The starting design is a nanobody directed at a bacterial DUF433 domain-containing protein.

Target sequence: MRKSRVGKHLVIDPAICHGQLTFAGTRIPVQAVLTFLKMGYSMDRLLSEWPELRREAIEEAVELAAEALLERYPPALTP

Starting nanobody: DVQLVESGGGLVQPGGSLRLSCAASESIARIDNLAWYRQGPGEQRELVAVIFIEDIIAYADSVKGRFTISRDNAKNMVYLLMSNLRPEDTAVYYCNRLNGTPWGQGTQVTVSS

Backbone model:
């Protein structure tokens, strides 16, 4: 099976979650954690409820999501 | 897109229970997530519960401890078991994927005080 690493803490593994972006060493999709944050979960709550998650990995996922958003919608350039 | 049909709503007394069902048009084993939303009169639709492919589950604080989301891959069904219902749970309940379209008709839950 072929994997692709994303940053330090994320992975795309075809055998896990149908190839969704997941936290390395876990079976937890990044989409799930971003959804939990949207629903109001704190960092401490995430880490206590899902002990296999690492703070650094969640922080990296948020950073990468923000970067992707800004790359898709860059600041307008003056003509 | 997968079609999702909600059912199981009704009129119930405070403290009562209902089980909502969501029937999928294709195998839910291939679906990354399924969620229940609700929309009360004049309110925006809000996410109530979500289940992801690895049975990772989250609930809105307002329903945690009272509602249980589950799925049955063999039957292509997702369920929302609602217990200890309160009047503020009155809403049309919808099943969808996160960021999914289109929305179904929903199923009305009315908790009379």
């Amino acid at each position: 099976m072929r994997k692709s690493r994303v940053g330090k803490h994320l992975v795309i593994d075809p055998a896990i979650c149908h190839g969704q972006l997941t936290f390395a060493g876990t079976r937890i999709p990044v989409q799930a954690v971003l959804t939990f944050l949207k629903m109001g979960y704190s960092m401490d709550r995430l880490l206590s409820e899902w002990p296999e998650l690492r703070r650094e990995a969640i922080e990296e996922a948020v950073e990468l999501a923000a970067e992707a958003l800004l790359e898709r919608y860059p600041p307008a350039l003056t003509p | 897109d997968v079609q999702l049909v909600e059912s199981g709503g009704g009129l119930v007394q405070p403290g009562g229970s209902l089980r909502l069902s969501c029937a999928a048009s294709e195998s839910i084993a291939r679906i990354d997530n399924l969620a229940w939303y609700r929309q009360g009169p004049g309110e925006q639709r809000e996410l109530v519960a979500v289940i992801f492919i690895e049975d990772i589950i989250a609930y809105a604080d307002s329903v945690k401890g009272r509602f249980t989301i589950s799925r049955d891959n063999a039957k292509n069904m997702v369920y929302l078991l609602m217990s200890n219902l309160r009047p503020e749970d009155t809403a049309v309940y919808y099943c969808n994927r996160l960021n999914g379209t289109p929305w179904g008709q929903g199923t009305q839950v009315t908790v009379s005080s």

Residues are numbered sequentially along each chain, without an antibody numbering scheme. Structures and outcomes alike are computed predictions, not measurements.

The nanobody sits mainly on its CDR2. Phe52, Ile56 and Ala58 cover a largely nonpolar, helical patch that includes target Ala32, Phe36 and Met39, while Ile53 and Glu54 reach the loop residues Cys17, His18 and Arg27. From CDR1, Asp32 and Asn33 hydrogen-bond to target Gln20 and Gln31, respectively. Framework Asp61 and Lys64 pair with target Arg45 and Glu49.

The first candidate combines Ile53Thr and Ile57Leu, and the prediction places it above the starting design. Thr53 gives up isoleucine's contacts with target Cys17 and His18, and Leu57 remains peripheral. Elsewhere, binder Val50 settles against target Phe36 and Met39, while Glu54 loses its salt bridge. Better seating on the nonpolar patch may explain the gain, though neither mutation can be credited alone. Both are kept, making this the current lead.

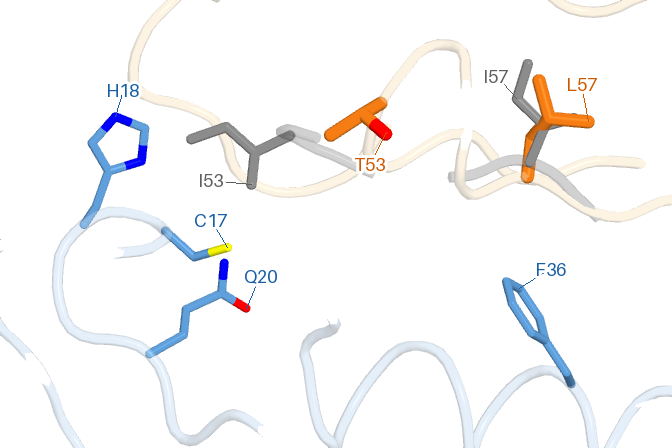
Ile53Thr and Ile57Leu near target Cys17, His18, Gln20 and Phe36, with old side chains gray, new ones orange and target residues blue. The close-ups each come from a single predicted structure, whose polar contacts are dashed; the text follows the consensus of the predictions, so the two can differ.

After Phe52His, the binder shows a large loss in predicted affinity. Phenylalanine lies against target Gln31, Ala32 and Phe36, whereas histidine reaches only Pro29. The smaller, more polar ring probably covers this surface poorly.

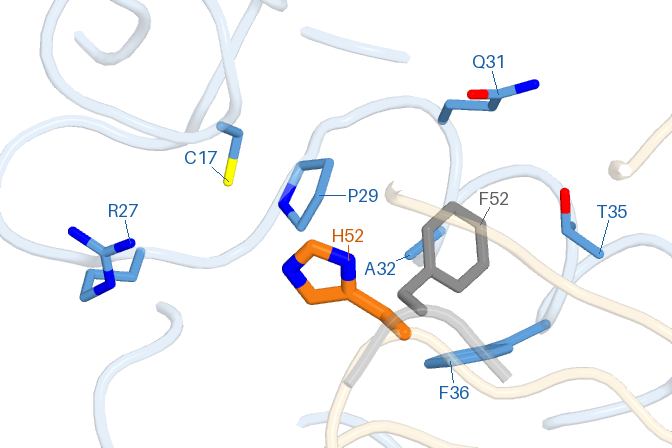
Phe52His with target Pro29, Gln31, Ala32 and Phe36.

For the Phe52Tyr variant, predicted affinity stays about level. Tyrosine preserves phenylalanine's contacts, adds target Pro29 and hydrogen-bonds to Gln31, although binder Asp32 loses a hydrogen bond to target His18. The six-membered ring appears to be what matters, and the current lead stands.

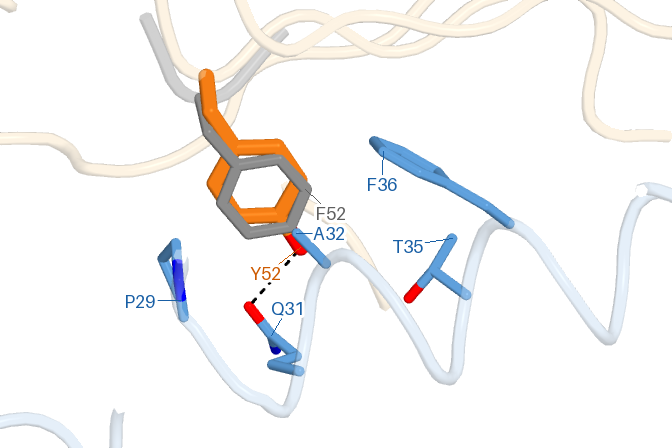
Phe52Tyr with target Pro29, Gln31, Ala32 and Phe36.

With Asn33Val and Ala58Ser together, modelled binding worsens sharply. Valine cannot make asparagine's hydrogen bond to target Gln31, and serine brings a hydroxyl to the spot beside Phe36, Met39 and Tyr41. The variant cannot be placed reliably on the target, so either explanation is conjecture.

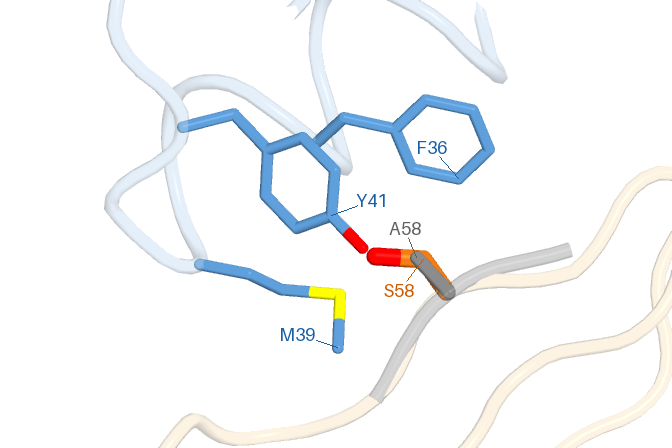
Ala58Ser, laid onto the earlier design's pose, with target Phe36, Met39 and Tyr41.

Arg30Gln with Leu98Tyr is predicted to fall far below the current lead. In CDR1, Gln30 hydrogen-bonds to target His18, which arginine only grazed. In CDR3, Tyr98 keeps leucine's contact with target Thr35 but loses Gln31. The ring may fit poorly, but the two effects cannot be separated.

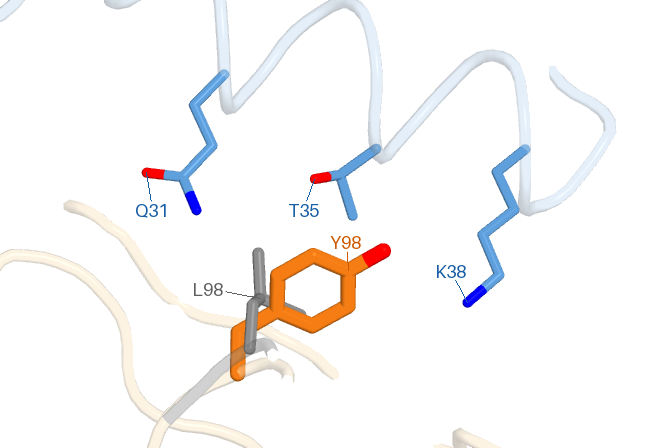
Leu98Tyr with target Gln31, Thr35 and Lys38.

Ile56Arg brings a large loss in computed affinity. Arginine forms a salt bridge with target Glu52 but abandons Ile28 and Phe36, and binder Val50 and Phe52 each lose contact area. The ion pair seems a poor exchange for nonpolar packing.

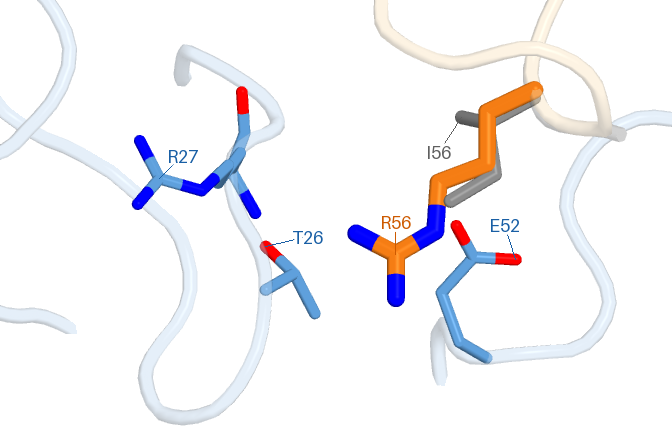
Ile56Arg, with the old binder laid onto the new pose, near target Thr26, Arg27 and Glu52.

For Leu57Lys, predicted affinity falls. Both side chains only skim target Phe36, Tyr41 and Trp50. Binder Glu54 regains its salt bridge to target Arg27, but Val50 leaves Phe36 and Met39, suggesting that position 57 acts indirectly, through the seating of CDR2.

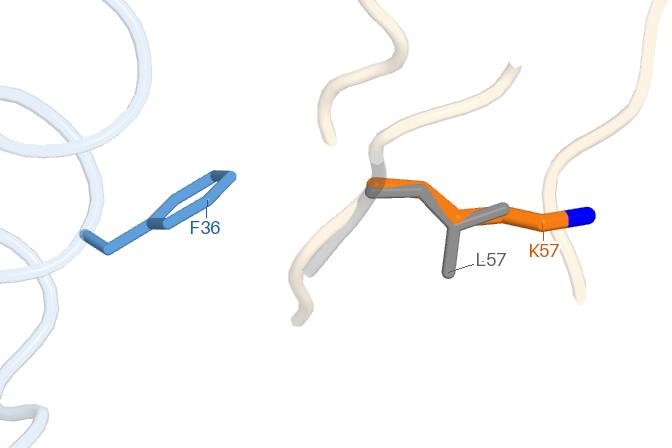
Leu57Lys beside target Phe36.

When Asp32Asn accompanies Ala58Pro, modelled binding becomes much weaker. Asn32 still touches target Gln20 but lacks aspartate's hydrogen bonds to it and His18. Pro58 trades target Met39 and Tyr41 for Thr35, and binder Val50 and Phe52 both part from Phe36. Either mutation could be responsible.

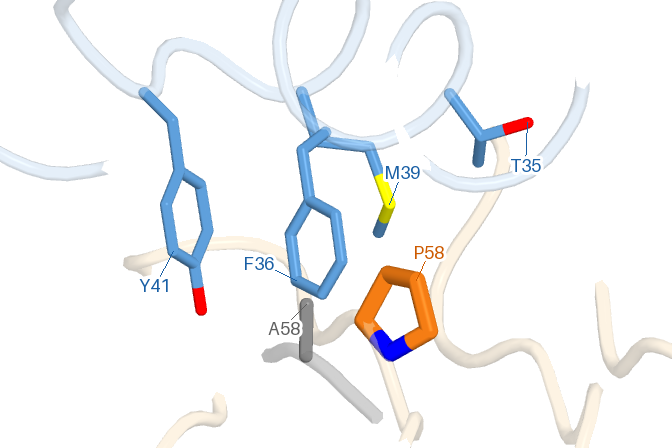
Ala58Pro with target Thr35, Phe36, Met39 and Tyr41.

The prediction puts Asp32Ser with Tyr59Arg far below the current lead. The short serine loses the hydrogen bonds to target His18 and Gln20 and offers little packing in return. Arg59 is as peripheral as tyrosine was, but brings a positive charge near target Arg45. Both changes may contribute.

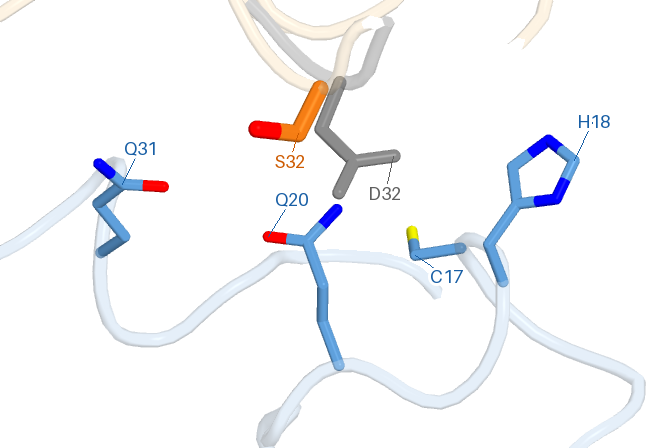
Asp32Ser with target Cys17, His18, Gln20 and Gln31.

After Arg30Lys and Ala58Asn, the binder shows a steep drop in expected affinity. Lys30 now rests against target His18 and makes a backbone hydrogen bond to it. Asn58 hydrogen-bonds to target Tyr41 but loses Met39, and binder Val50 leaves the patch. The new polar contacts apparently fail to make up for the lost packing.

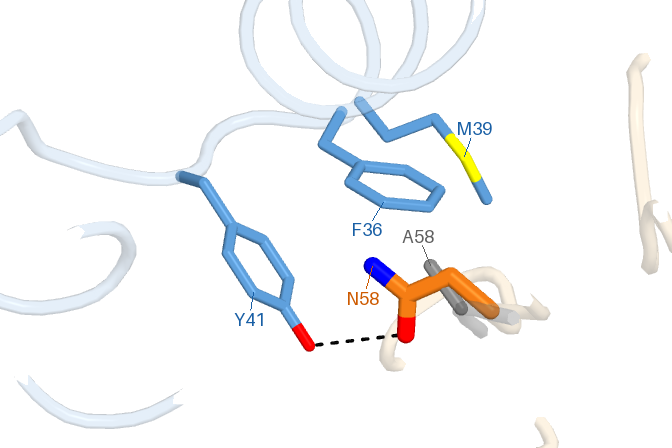
Ala58Asn with target Phe36, Met39 and Tyr41.

For Phe52Gln, computed affinity falls a long way. Glutamine loses all of the ring's contacts and merely brushes target Trp50. The whole binder shifts and its Asp32 lets go of target His18 and Gln20, which suggests that the ring anchors the pose.

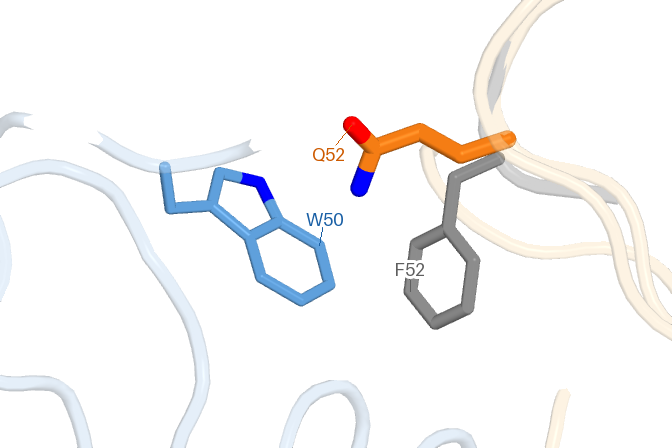
Phe52Gln, with the old binder laid onto the new pose, near target Trp50.

With Ile56Phe, predicted binding worsens greatly. The ring keeps target Ile28 and reaches Pro29 and Trp50, but loses Phe36, as does binder Val50. Like arginine, phenylalanine is larger than isoleucine, so shape probably matters here as well as hydrophobicity.

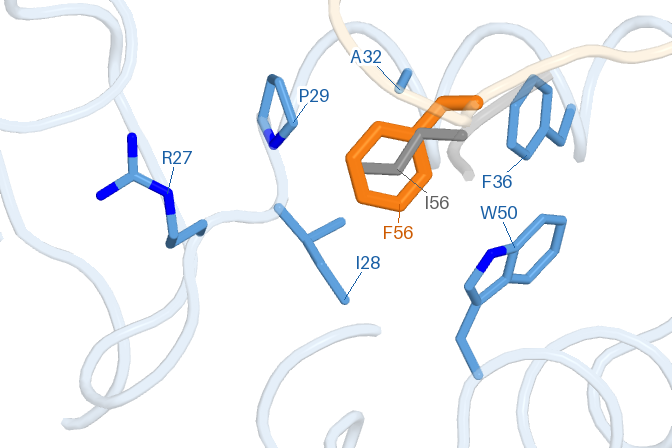
Ile56Phe with target Ile28, Pro29, Phe36 and Trp50.

Asp32His is predicted to rank below the current lead. Histidine lies against target Cys17, His18 and Gln20 without aspartate's hydrogen bonds. Its added packing does not seem to repay their loss.

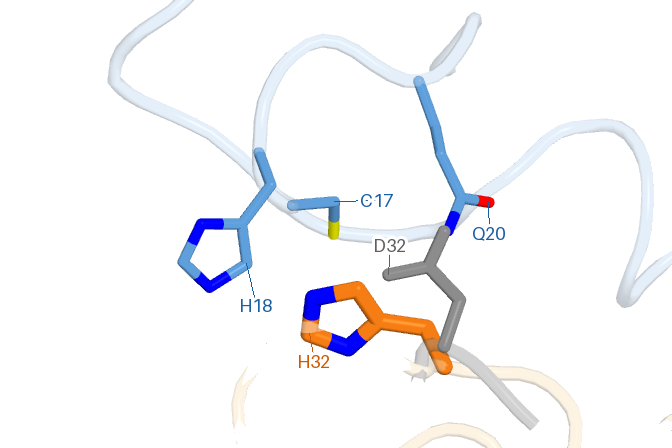
Asp32His with target Cys17, His18 and Gln20.

Ala58Pro on its own gives a large loss in modelled affinity, so it needs no help from Asp32Asn to do harm. Proline keeps only target Phe36 among alanine's partners, and binder Val50 and Phe52 again part from that residue. Its rigid ring and missing backbone NH may distort the strand.

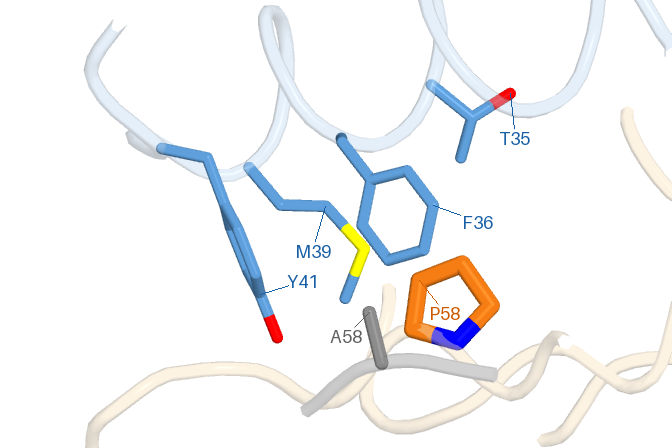
Ala58Pro with target Thr35, Phe36, Met39 and Tyr41.

For Phe52Leu with Ala58Tyr, expected affinity drops steeply. Leu52 touches only target Pro29, while Tyr58 hydrogen-bonds to Tyr41 and gains Trp50 at the expense of Met39. The binder moves and finds new polar contacts, but Val50 leaves the patch and Ile56 loses target Ile28. Shrinking one central side chain and enlarging another probably spoils the fit.

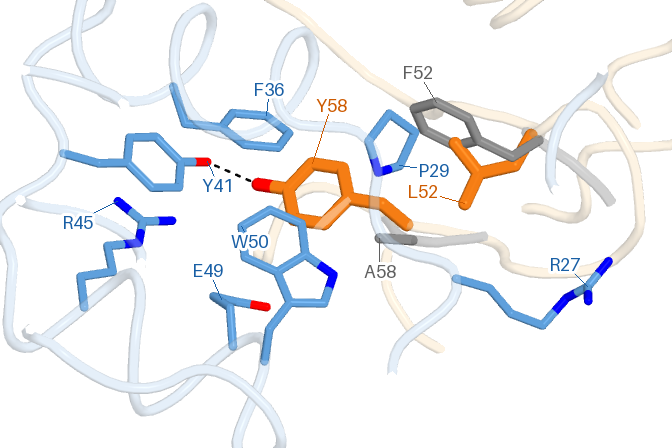
Phe52Leu and Ala58Tyr, with the old binder laid onto the new pose, near target Pro29, Phe36, Tyr41 and Trp50.

With Asp32Leu, predicted binding improves. Leucine replaces aspartate's hydrogen bonds with packing against target Cys17, His18 and Gln20, and binder Phe52 extends to Pro29. Histidine touched the same three residues, so the contacts alone do not explain the difference. A nonpolar side chain may simply be easier to bury here. The mutation is carried forward into the current lead.

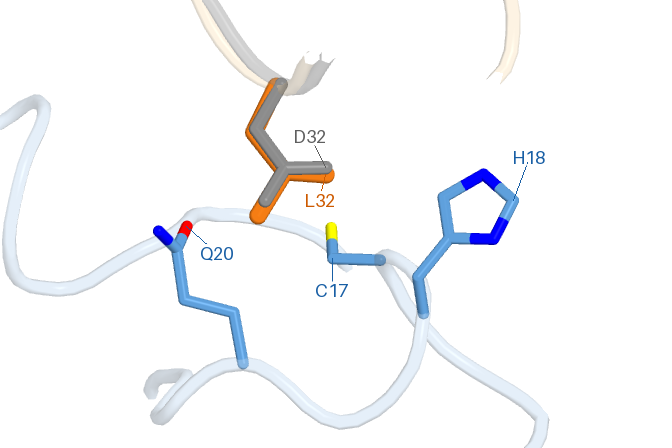
Asp32Leu with target Cys17, His18 and Gln20.

The prediction places Phe52Met with Leu57Ile far below the current lead. Methionine removes the ring that spanned target Pro29, Gln31, Ala32 and Phe36, and isoleucine restores the original peripheral residue. No dependable arrangement of the complex emerges, although the result agrees with earlier losses of that ring.

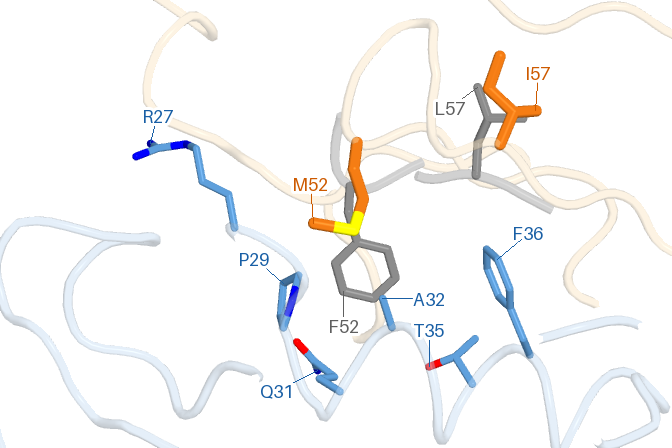
Phe52Met and Leu57Ile with target Pro29, Gln31, Ala32 and Phe36.

After Asp55Met and Ala58Val, the binder shows a large loss in computed affinity. Met55 lacks the backbone hydrogen bond that Asp55 made to target Trp50. Val58 reaches Trp50 but loses Met39 and Tyr41, and binder Val50 again leaves the patch. Even valine may be too bulky, though its effect is not isolated.

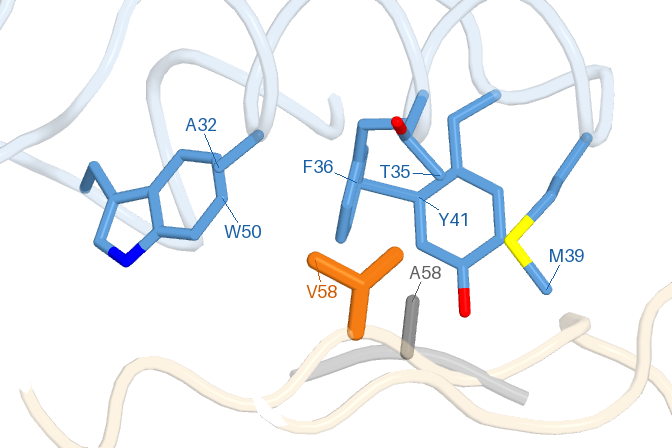
Ala58Val with target Phe36, Met39, Tyr41 and Trp50.

The best design overall carries Asp32Leu, Ile53Thr and Ile57Leu. It is predicted to bind far better than the starting design, with moderate confidence in the modelled interface.

Final nanobody: DVQLVESGGGLVQPGGSLRLSCAASESIARILNLAWYRQGPGEQRELVAVIFTEDILAYADSVKGRFTISRDNAKNMVYLLMSNLRPEDTAVYYCNRLNGTPWGQGTQVTVSS

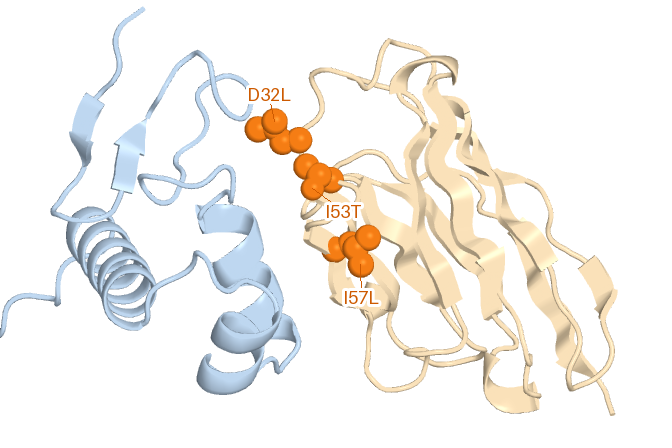
The final complex, with the target pale blue, the binder pale orange and the side chains that differ from the start as orange spheres.

For this target, the predictions favor close nonpolar packing around its Phe36 and Met39. Binder position 52 needs phenylalanine or tyrosine, position 56 does best with isoleucine, and position 58 with the small alanine. Val50 completes this core, and many weaker candidates lose its contacts. At the edge, leucine is preferred at position 32, against the target's Cys17–Gln20 loop, and Thr53 with Leu57 is favored as a pair.

The final model also retains Asn33's hydrogen bond to target Gln31, Leu98 against Gln31 and Thr35, and the framework salt bridges to Arg45 and Glu49, although none was tested alone. The changes to avoid are losing the six-membered ring at 52, enlarging 56, putting lysine at 57, and putting proline or, probably, any larger or polar residue at 58. An extra hydrogen bond or salt bridge is not expected to pay if the nonpolar core is unseated to make it.